# A minibinder against an actinomycete response regulator

An arginine on one of the target's helices offers a binder two kinds of chemistry: a positive tip for pairing with acids and a long stem for nonpolar packing. The target is a response regulator transcription factor from Actinomycetes, possibly just one domain of it, and the binder has 91 residues. Nothing here is assayed; all structures and effects on binding are model predictions.

Target sequence: MTERLMDLVSTGRATASPDPRLDRLSEREVEVLTRVGLGETNDEIASALHLSPATARTYVSRILAKLSARDRPELVVIAHRSGLVR

Starting binder: SMVYINFFFELKLSGISESEVKEFEEKFAKKLAELLKKLGVTDVEVEAVFGADGNTITENDIDVYVDEKDEPKMTLENMAKLVKKALKALN

Folding the sequences together gives this model.
């Protein structure tokens, strides 16, 4: 039986976007995409953000879907063209 | 027209293995959408990531896609209450 103990921190944040294709990335996903653009591996991203590698893979997968990108190299290109990295 | 609203919550949730996280995310998103529909948000899509650090889920990154007319219902306070309710329902 799954343990049900939880602390939900009430200090969340919310953002809204009128164009879901341009502003669909969450703040966390922007952090992940930036690190992908800097050449970090999923293990490096996970370590930096205090997440499991599986979670980092999930965020990358979600970013790929949101940006209609084929693969990780395309994410690197997008990160540079969008100005997230120089 | 439709808008995306993102909610990010810190939490501590244990007892869910890494192999179960995807199923839990899907069930959570479905339950949260049901709760929003009960509040009158009829065209809603929910996607969620439960981020883990070791054996503890430490964050919940939620995208909600709703009609612009329903955006005023999507307050942080309302969403926090619904998230707690959805998590309790999935125990």
């Amino acid at each position: 039986m799954t343990e049900r103990l939880m602390d939900l921190v009430s200090t969340g944040r919310a953002t809204a976007s009128p164009d879901p294709r341009l502003d669909r990335l969450s703040e966390r996903e922007v952090e992940v995409l930036t690190r992908v653009g800097l050449g970090e591996t999923n293990d490096e991203i996970a370590s930096a953000l205090h997440l499991s590698p599986a979670t980092a893979r999930t965020y990358v997968s979600r970013i790929l879907a949101k940006l209609s990108a084929r693969d990780r190299p395309e994410l690197v290109v997008i990160a540079h063209r969008s100005g997230l990295v120089r | 027209s439709m808008v995306y609203i993102n909610f990010f919550f810190e939490l501590k949730l244990s007892g869910i293995s890494e192999s179960e996280v995807k199923e839990f995310e899907e069930k959570f998103a479905k339950k949260l959408a049901e709760l929003l529909k009960k509040l009158g948000v009829t065209d809603v899509e929910v996607e969620a990531v439960f981020g883990a650090d070791g054996n503890t889920i430490t964050e919940n990154d939620i995208d909600v896609y709703v009609d612009e007319k329903d955006e005023p219902k999507m307050t942080l306070e309302n969403m926090a209450k619904l998230v707690k309710k959805a998590l309790k329902a999935l125990n």

This arginine, Arg62, initially contacts binder Val49, Asp61 and Asp63, while binder strand 1 pairs with the target's N-terminal segment. Each mutant is built from and compared with the baseline, the best design so far. All substitutions are in the binder.

## The strand pairing and the Arg62 flank

The first mutant combines p.Glu10Asp, p.Gly15Ser and p.Leu76Asp. The predicted verdict is a severely impaired binder. In the baseline, Glu10 pairs backbones with target Val9 and packs against it, Gly15 grazes target Thr2 and Glu3, and Leu76 rests on target Gly12. The mutant cannot be placed reliably. Charge at the nonpolar position 76 is a plausible cause, but the three effects cannot be separated.

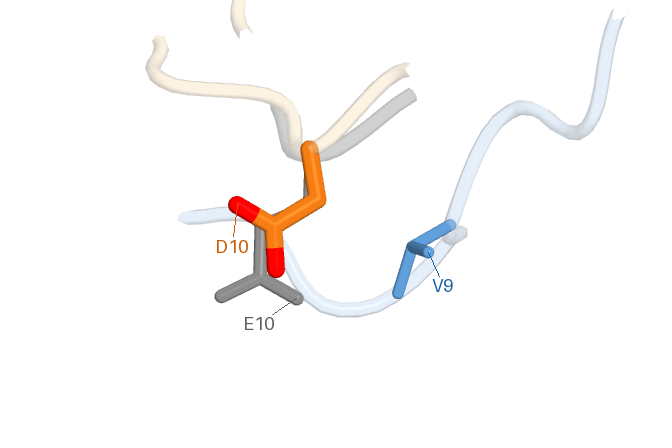
Position 10 in p.Glu10Asp beside target Val9, overlaid on the earlier pose, with the old side chain gray, the new one orange and target residues blue. Only one of the repeated predictions is pictured each time, with dashes for its possible hydrogen bonds; only those that persist from model to model count as bonds in the text.

Bearing p.Glu47Trp, the binder is predicted to bind much less strongly. Glu47, on strand 2, only brushes target Arg62, and no dependable pose emerges with tryptophan. A bulky, neutral ring may suit this basic patch less well than a flexible acid.

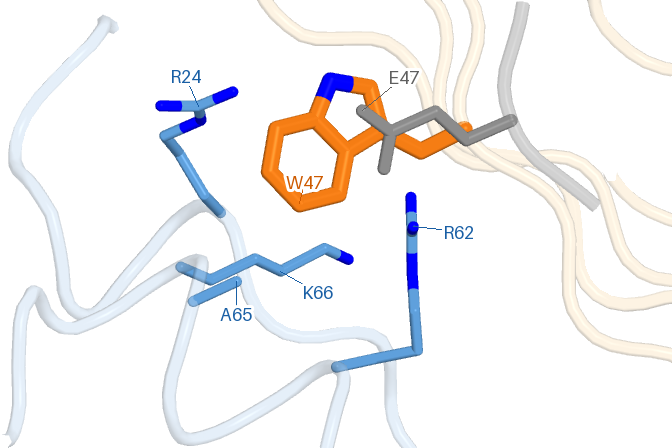
The p.Glu47Trp site with target Arg24, Arg62, Ala65 and Lys66.

The binder is altered by p.Phe7Glu, and its modelled grip is greatly loosened. Phe7 packs against target Ala14, whereas the mutant has no well-defined placement. Losing the hydrophobic ring could unsettle either that contact or the binder's own fold.

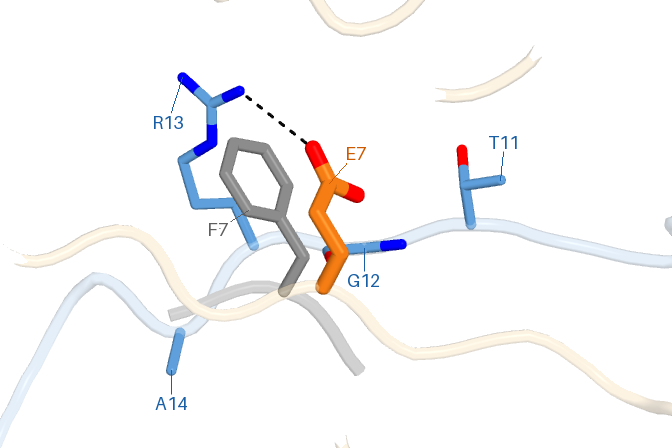
The p.Phe7Glu site with target Thr11, Gly12, Arg13 and Ala14.

In the p.Phe8Met mutant, the computed bond with the target is weaker than in the baseline. Phe8 pairs backbones with target Arg13 and packs against it; with methionine, the pose becomes uncertain. A flat ring may support an arginine better than a flexible chain does.

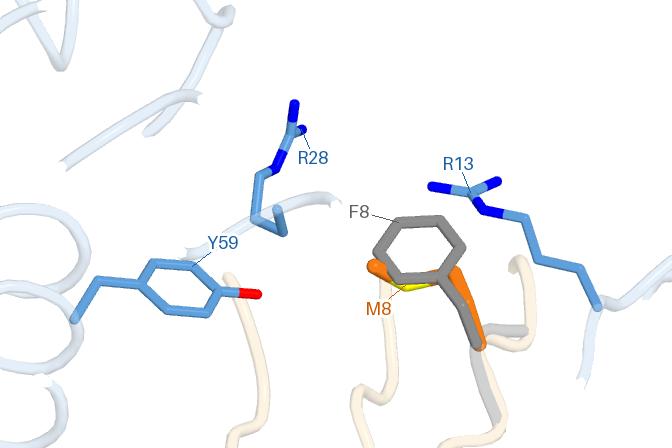
The p.Phe8Met mutant overlaid on the earlier pose, with target Arg13, Arg28 and Tyr59.

## Strand 2 and helix 1

Predicted binding with p.Glu45Ile improves, and this mutant becomes the baseline. Neither side chain steadily contacts the target. The pose shifts, giving up the backbone bonds from Asn6 to target Thr15 and from Phe8 to target Arg13, along with the packing of Phe7 on target Ala14. These contacts do not explain the gain, though isoleucine favors β-strands and may stabilize strand 2.

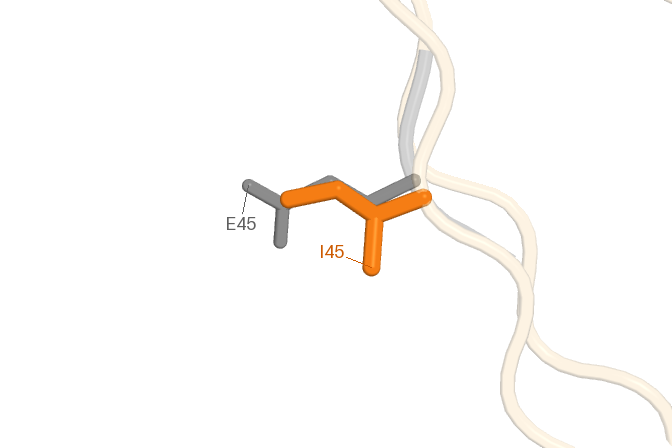
The p.Glu45Ile site, with no target residue near enough to draw.

For p.Glu18Ile, the computed verdict is a greatly impaired binder. Glu18, on helix 1, packs against target Ala54, and the mutant finds no reliable pose. A residue branched close to the backbone may fit this helical position poorly, even opposite a nonpolar partner.

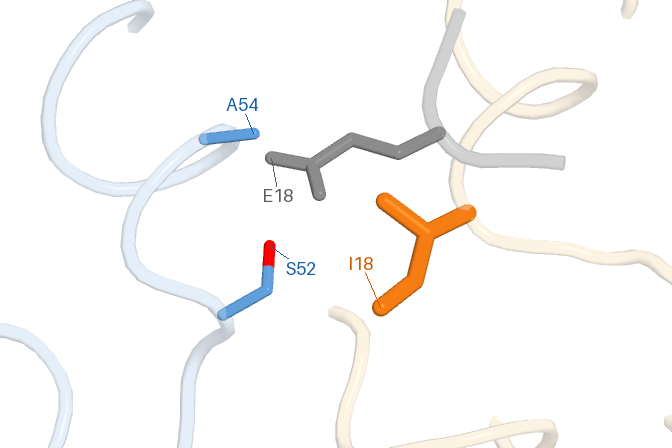
The p.Glu18Ile site with target Ser52 and Ala54.

Bearing p.Ala52Leu, the binder is expected to bind more strongly, and the substitution is carried forward. Like alanine, Leu52 hydrogen-bonds through its backbone to target Thr55 and to the backbone of target Ser52. Elsewhere, Tyr4 gains packing on target Leu25. With the local contacts unchanged, the benefit may come from a subtle reseating of the binder.

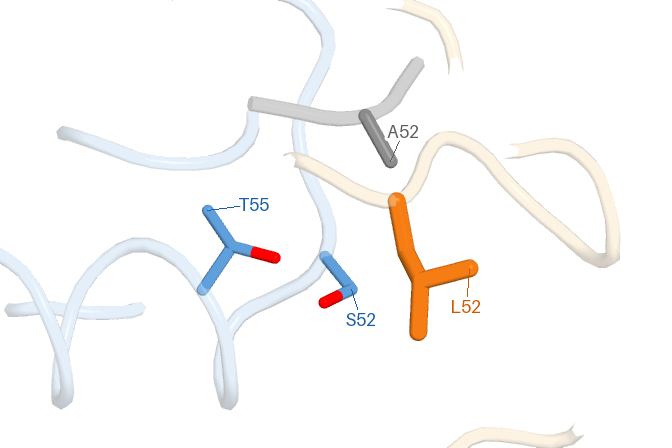
The p.Ala52Leu site with target Ser52 and Thr55.

## Helix 3 and the interface margins

The binder is altered by p.Lys84Tyr, which sharply loosens its predicted grip. Lys84 has no steady contact in this baseline, whereas tyrosine packs on target Arg4, Leu5 and Leu8. The pose shifts, bringing Ala80 against target Leu8 and Val9 and bonding the Lys12 backbone to target Thr2. The ring may earn these contacts at the price of a poorer overall arrangement.

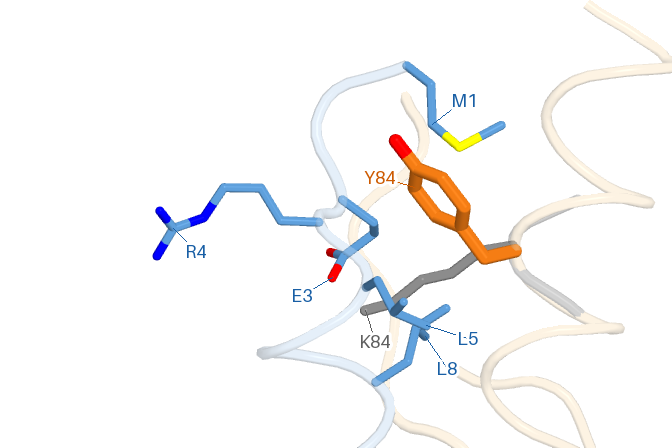
The p.Lys84Tyr site with target Met1, Glu3, Arg4, Leu5 and Leu8, the old binder overlaid on the new pose.

In the p.Met74Phe mutant, the modelled bond is far weaker than in the baseline. This loop position has no stable target contact with either residue. Tyr4 leaves target Leu25 for target Lys66 and the Arg24 backbone, and Asp61 loses a hydrogen bond to target Tyr59. The effect appears indirect, perhaps arising from altered packing within the binder.

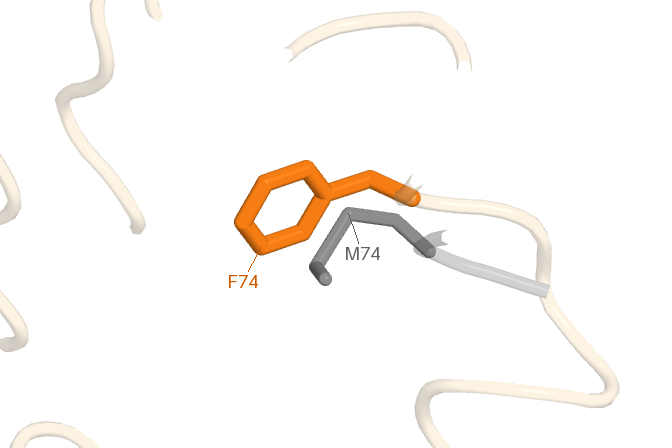
The p.Met74Phe site, with no target residue within drawing range.

Computed binding with p.Asp53Gln, p.Asn60Ile and p.Ala80Leu together improves, and all three enter the baseline. Gln53 packs on target His50 as aspartate does, and position 60 still makes no steady contact. Leu80 reaches target Leu8, a hydrophobic pairing that alanine lacks. Phe8 also gains packing on target Arg28, while Asp61 loses its hydrogen bond to target Tyr59. The added packing could explain the gain, but no single substitution can be credited.

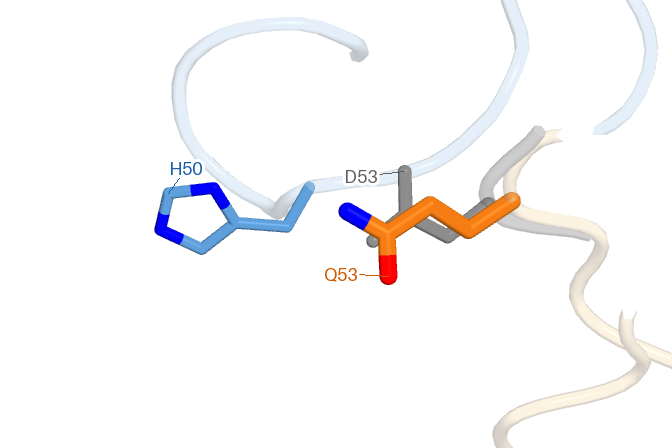
The p.Asp53Gln site with target His50, the old binder overlaid on the new pose.

For p.Glu20Pro, the predicted verdict is a strongly impaired binder. Neither residue holds a target contact, but nearby Glu18 loses its packing on target Ala54. Proline lacks the amide hydrogen used in helical bonding and probably distorts helix 1.

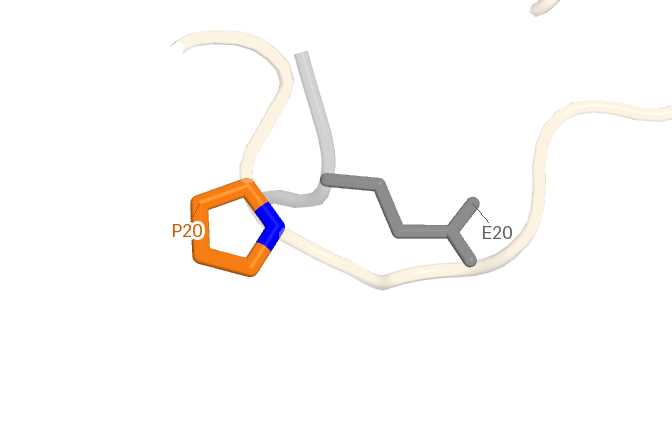
The p.Glu20Pro site, the old binder overlaid on the new pose, with no target residue close enough to show.

Bearing p.Gln53Asp, p.Tyr65Phe and p.Lys69Glu, the binder is predicted to bind far less strongly. The restored Asp53 still packs on target His50, and position 69 remains without a steady partner. Tyr65 packs on target Arg24, which phenylalanine merely skims. That loss or the added negative charge may be responsible; the combination leaves this unresolved.

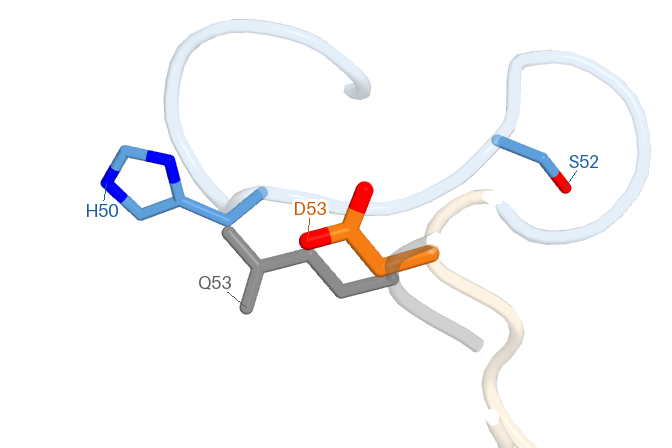
The p.Gln53Asp site with target His50 and Ser52.

## Strand 1 and the polar contacts

The binder is altered by p.Lys12Ala, and its computed grip stays about as it was, so the baseline is retained. Lys12 only grazes target Leu5, while Ala12 pairs backbones with target Arg4. The lysine side chain seems to contribute little.

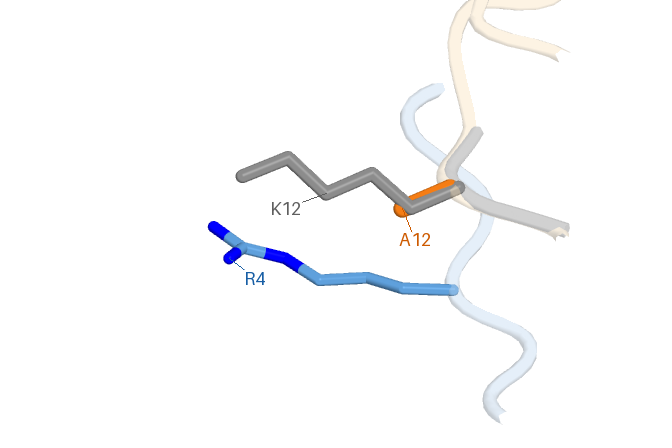
The p.Lys12Ala site with target Arg4, the old binder overlaid on the new pose.

In the mutant combining p.Glu10Met, p.Lys22Thr and p.Glu59Gln, the predicted bond is much weaker than in the baseline. Met10 still packs on target Val9, but its backbone partner changes from Val9 to target Asp7. Thr22 loses the hydrogen bond that lysine makes to target Thr58. Gln59 reduces a salt bridge with target Arg28 to a hydrogen bond and drops contacts with target Leu51 and Tyr59. Asp61 swaps its hydrogen bond from target Ser26 to Tyr59, and Leu76 meets target Ser10. The lost reach at 22 and charge at 59 are likely contributors, though neither is tested alone.

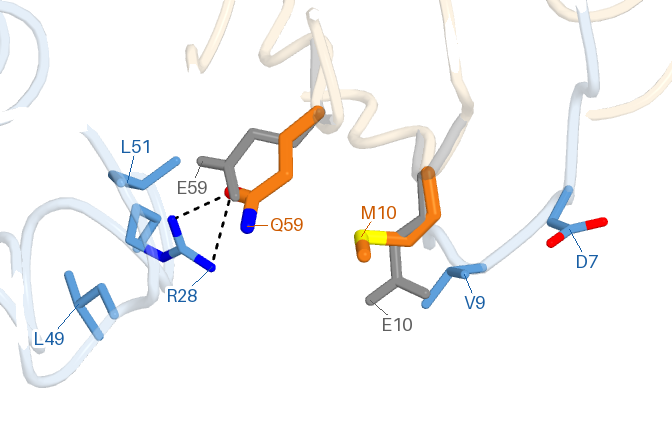
The p.Glu10Met and p.Glu59Gln sites with target Asp7, Val9, Arg28, Leu49 and Leu51, the old binder overlaid on the new pose.

Modelled binding with p.Glu10Trp roughly holds, and the substitution is not kept. Tryptophan preserves both the backbone bond and the packing with target Val9. Ile5 and Glu71 gain packing and a salt bridge, respectively, with target Arg13, while Asp61 approaches the like-charged target Glu29. Position 10 apparently needs no charge, perhaps because it acts largely through its backbone.

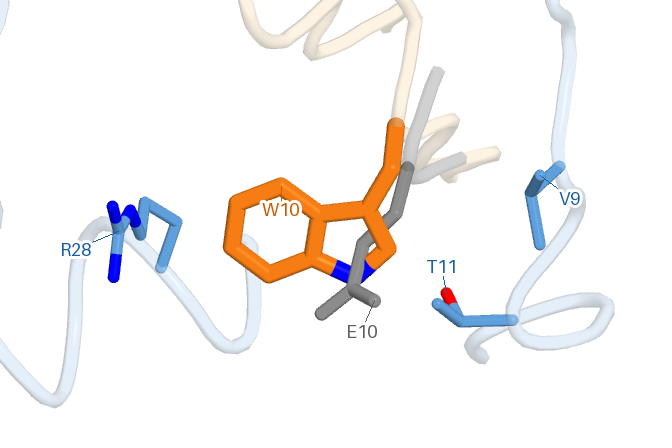
The p.Glu10Trp site with target Val9, Thr11 and Arg28.

For p.Phe7Ser, p.Glu47Asp and p.Thr58Asp together, the computed verdict is an impaired binder. Phe7 has no steady target contact in this baseline, and serine only brushes target Leu8, Val9 and Ser10. Asp47 keeps the salt bridge that Glu47 now forms with target Arg62 and adds packing there. Asp58 loses threonine's light touch on target His50 and Leu51. The pose shifts, with Glu71 bridging to target Arg13 and Leu76 packing on target Val9. As with p.Phe7Glu, removing the ring may weaken the fold, but its share is not isolated.

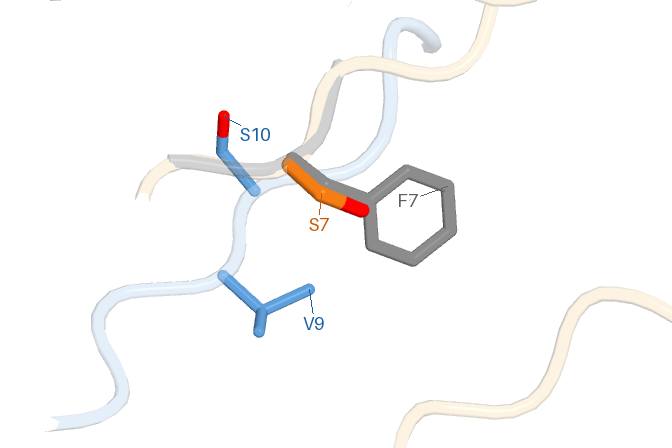
The p.Phe7Ser site with target Val9 and Ser10, the old binder overlaid on the new pose.

## The interface as a whole

The best design carries p.Glu45Ile, p.Ala52Leu, p.Asp53Gln, p.Asn60Ile and p.Ala80Leu. It is predicted to bind far better than the starting binder, through a confidently modelled interface.

Final binder: SMVYINFFFELKLSGISESEVKEFEEKFAKKLAELLKKLGVTDVIVEAVFGLQGNTITEIDIDVYVDEKDEPKMTLENMLKLVKKALKALN

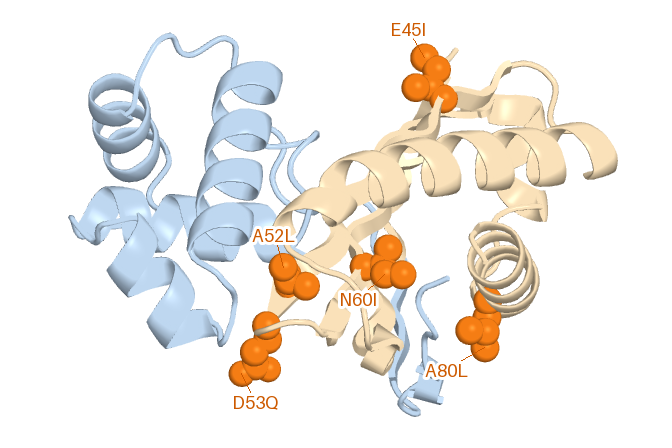
The final complex, with the target pale blue, the binder pale orange and side chains that differ from the start as orange spheres.

The predictions favor acids facing the target's basic residues: Glu47 at Arg62, Asp63 at Arg62 and Lys66 (despite nearby target Glu29), and Glu59 at Arg28. Binder Val49 supplies nonpolar packing against target Thr58, Tyr59 and Arg62. Lys22 and Asp61 hydrogen-bond to target Thr58 and Ser26, and Glu18 rests on target Ala54.

The favored design also lays aromatic rings on arginines, with binder Phe8 on target Arg28 and binder Tyr4 and Tyr65 on target Arg24. It covers target Leu8 with Leu11, Leu80 and Lys84. Binder positions 10 and 52 provide backbone bonds to target Val9 and Ser52; the former tolerates tryptophan and the latter prefers leucine to alanine. Away from the target, isoleucine is favored over glutamate at 45.

The predictions disfavor new aromatic bulk at binder positions 47, 74 and 84, isoleucine at 18, proline at 20, and loss of the rings at 7 and 8. Extra contacts are a poor guide when they come with a displaced pose, as p.Lys84Tyr illustrates.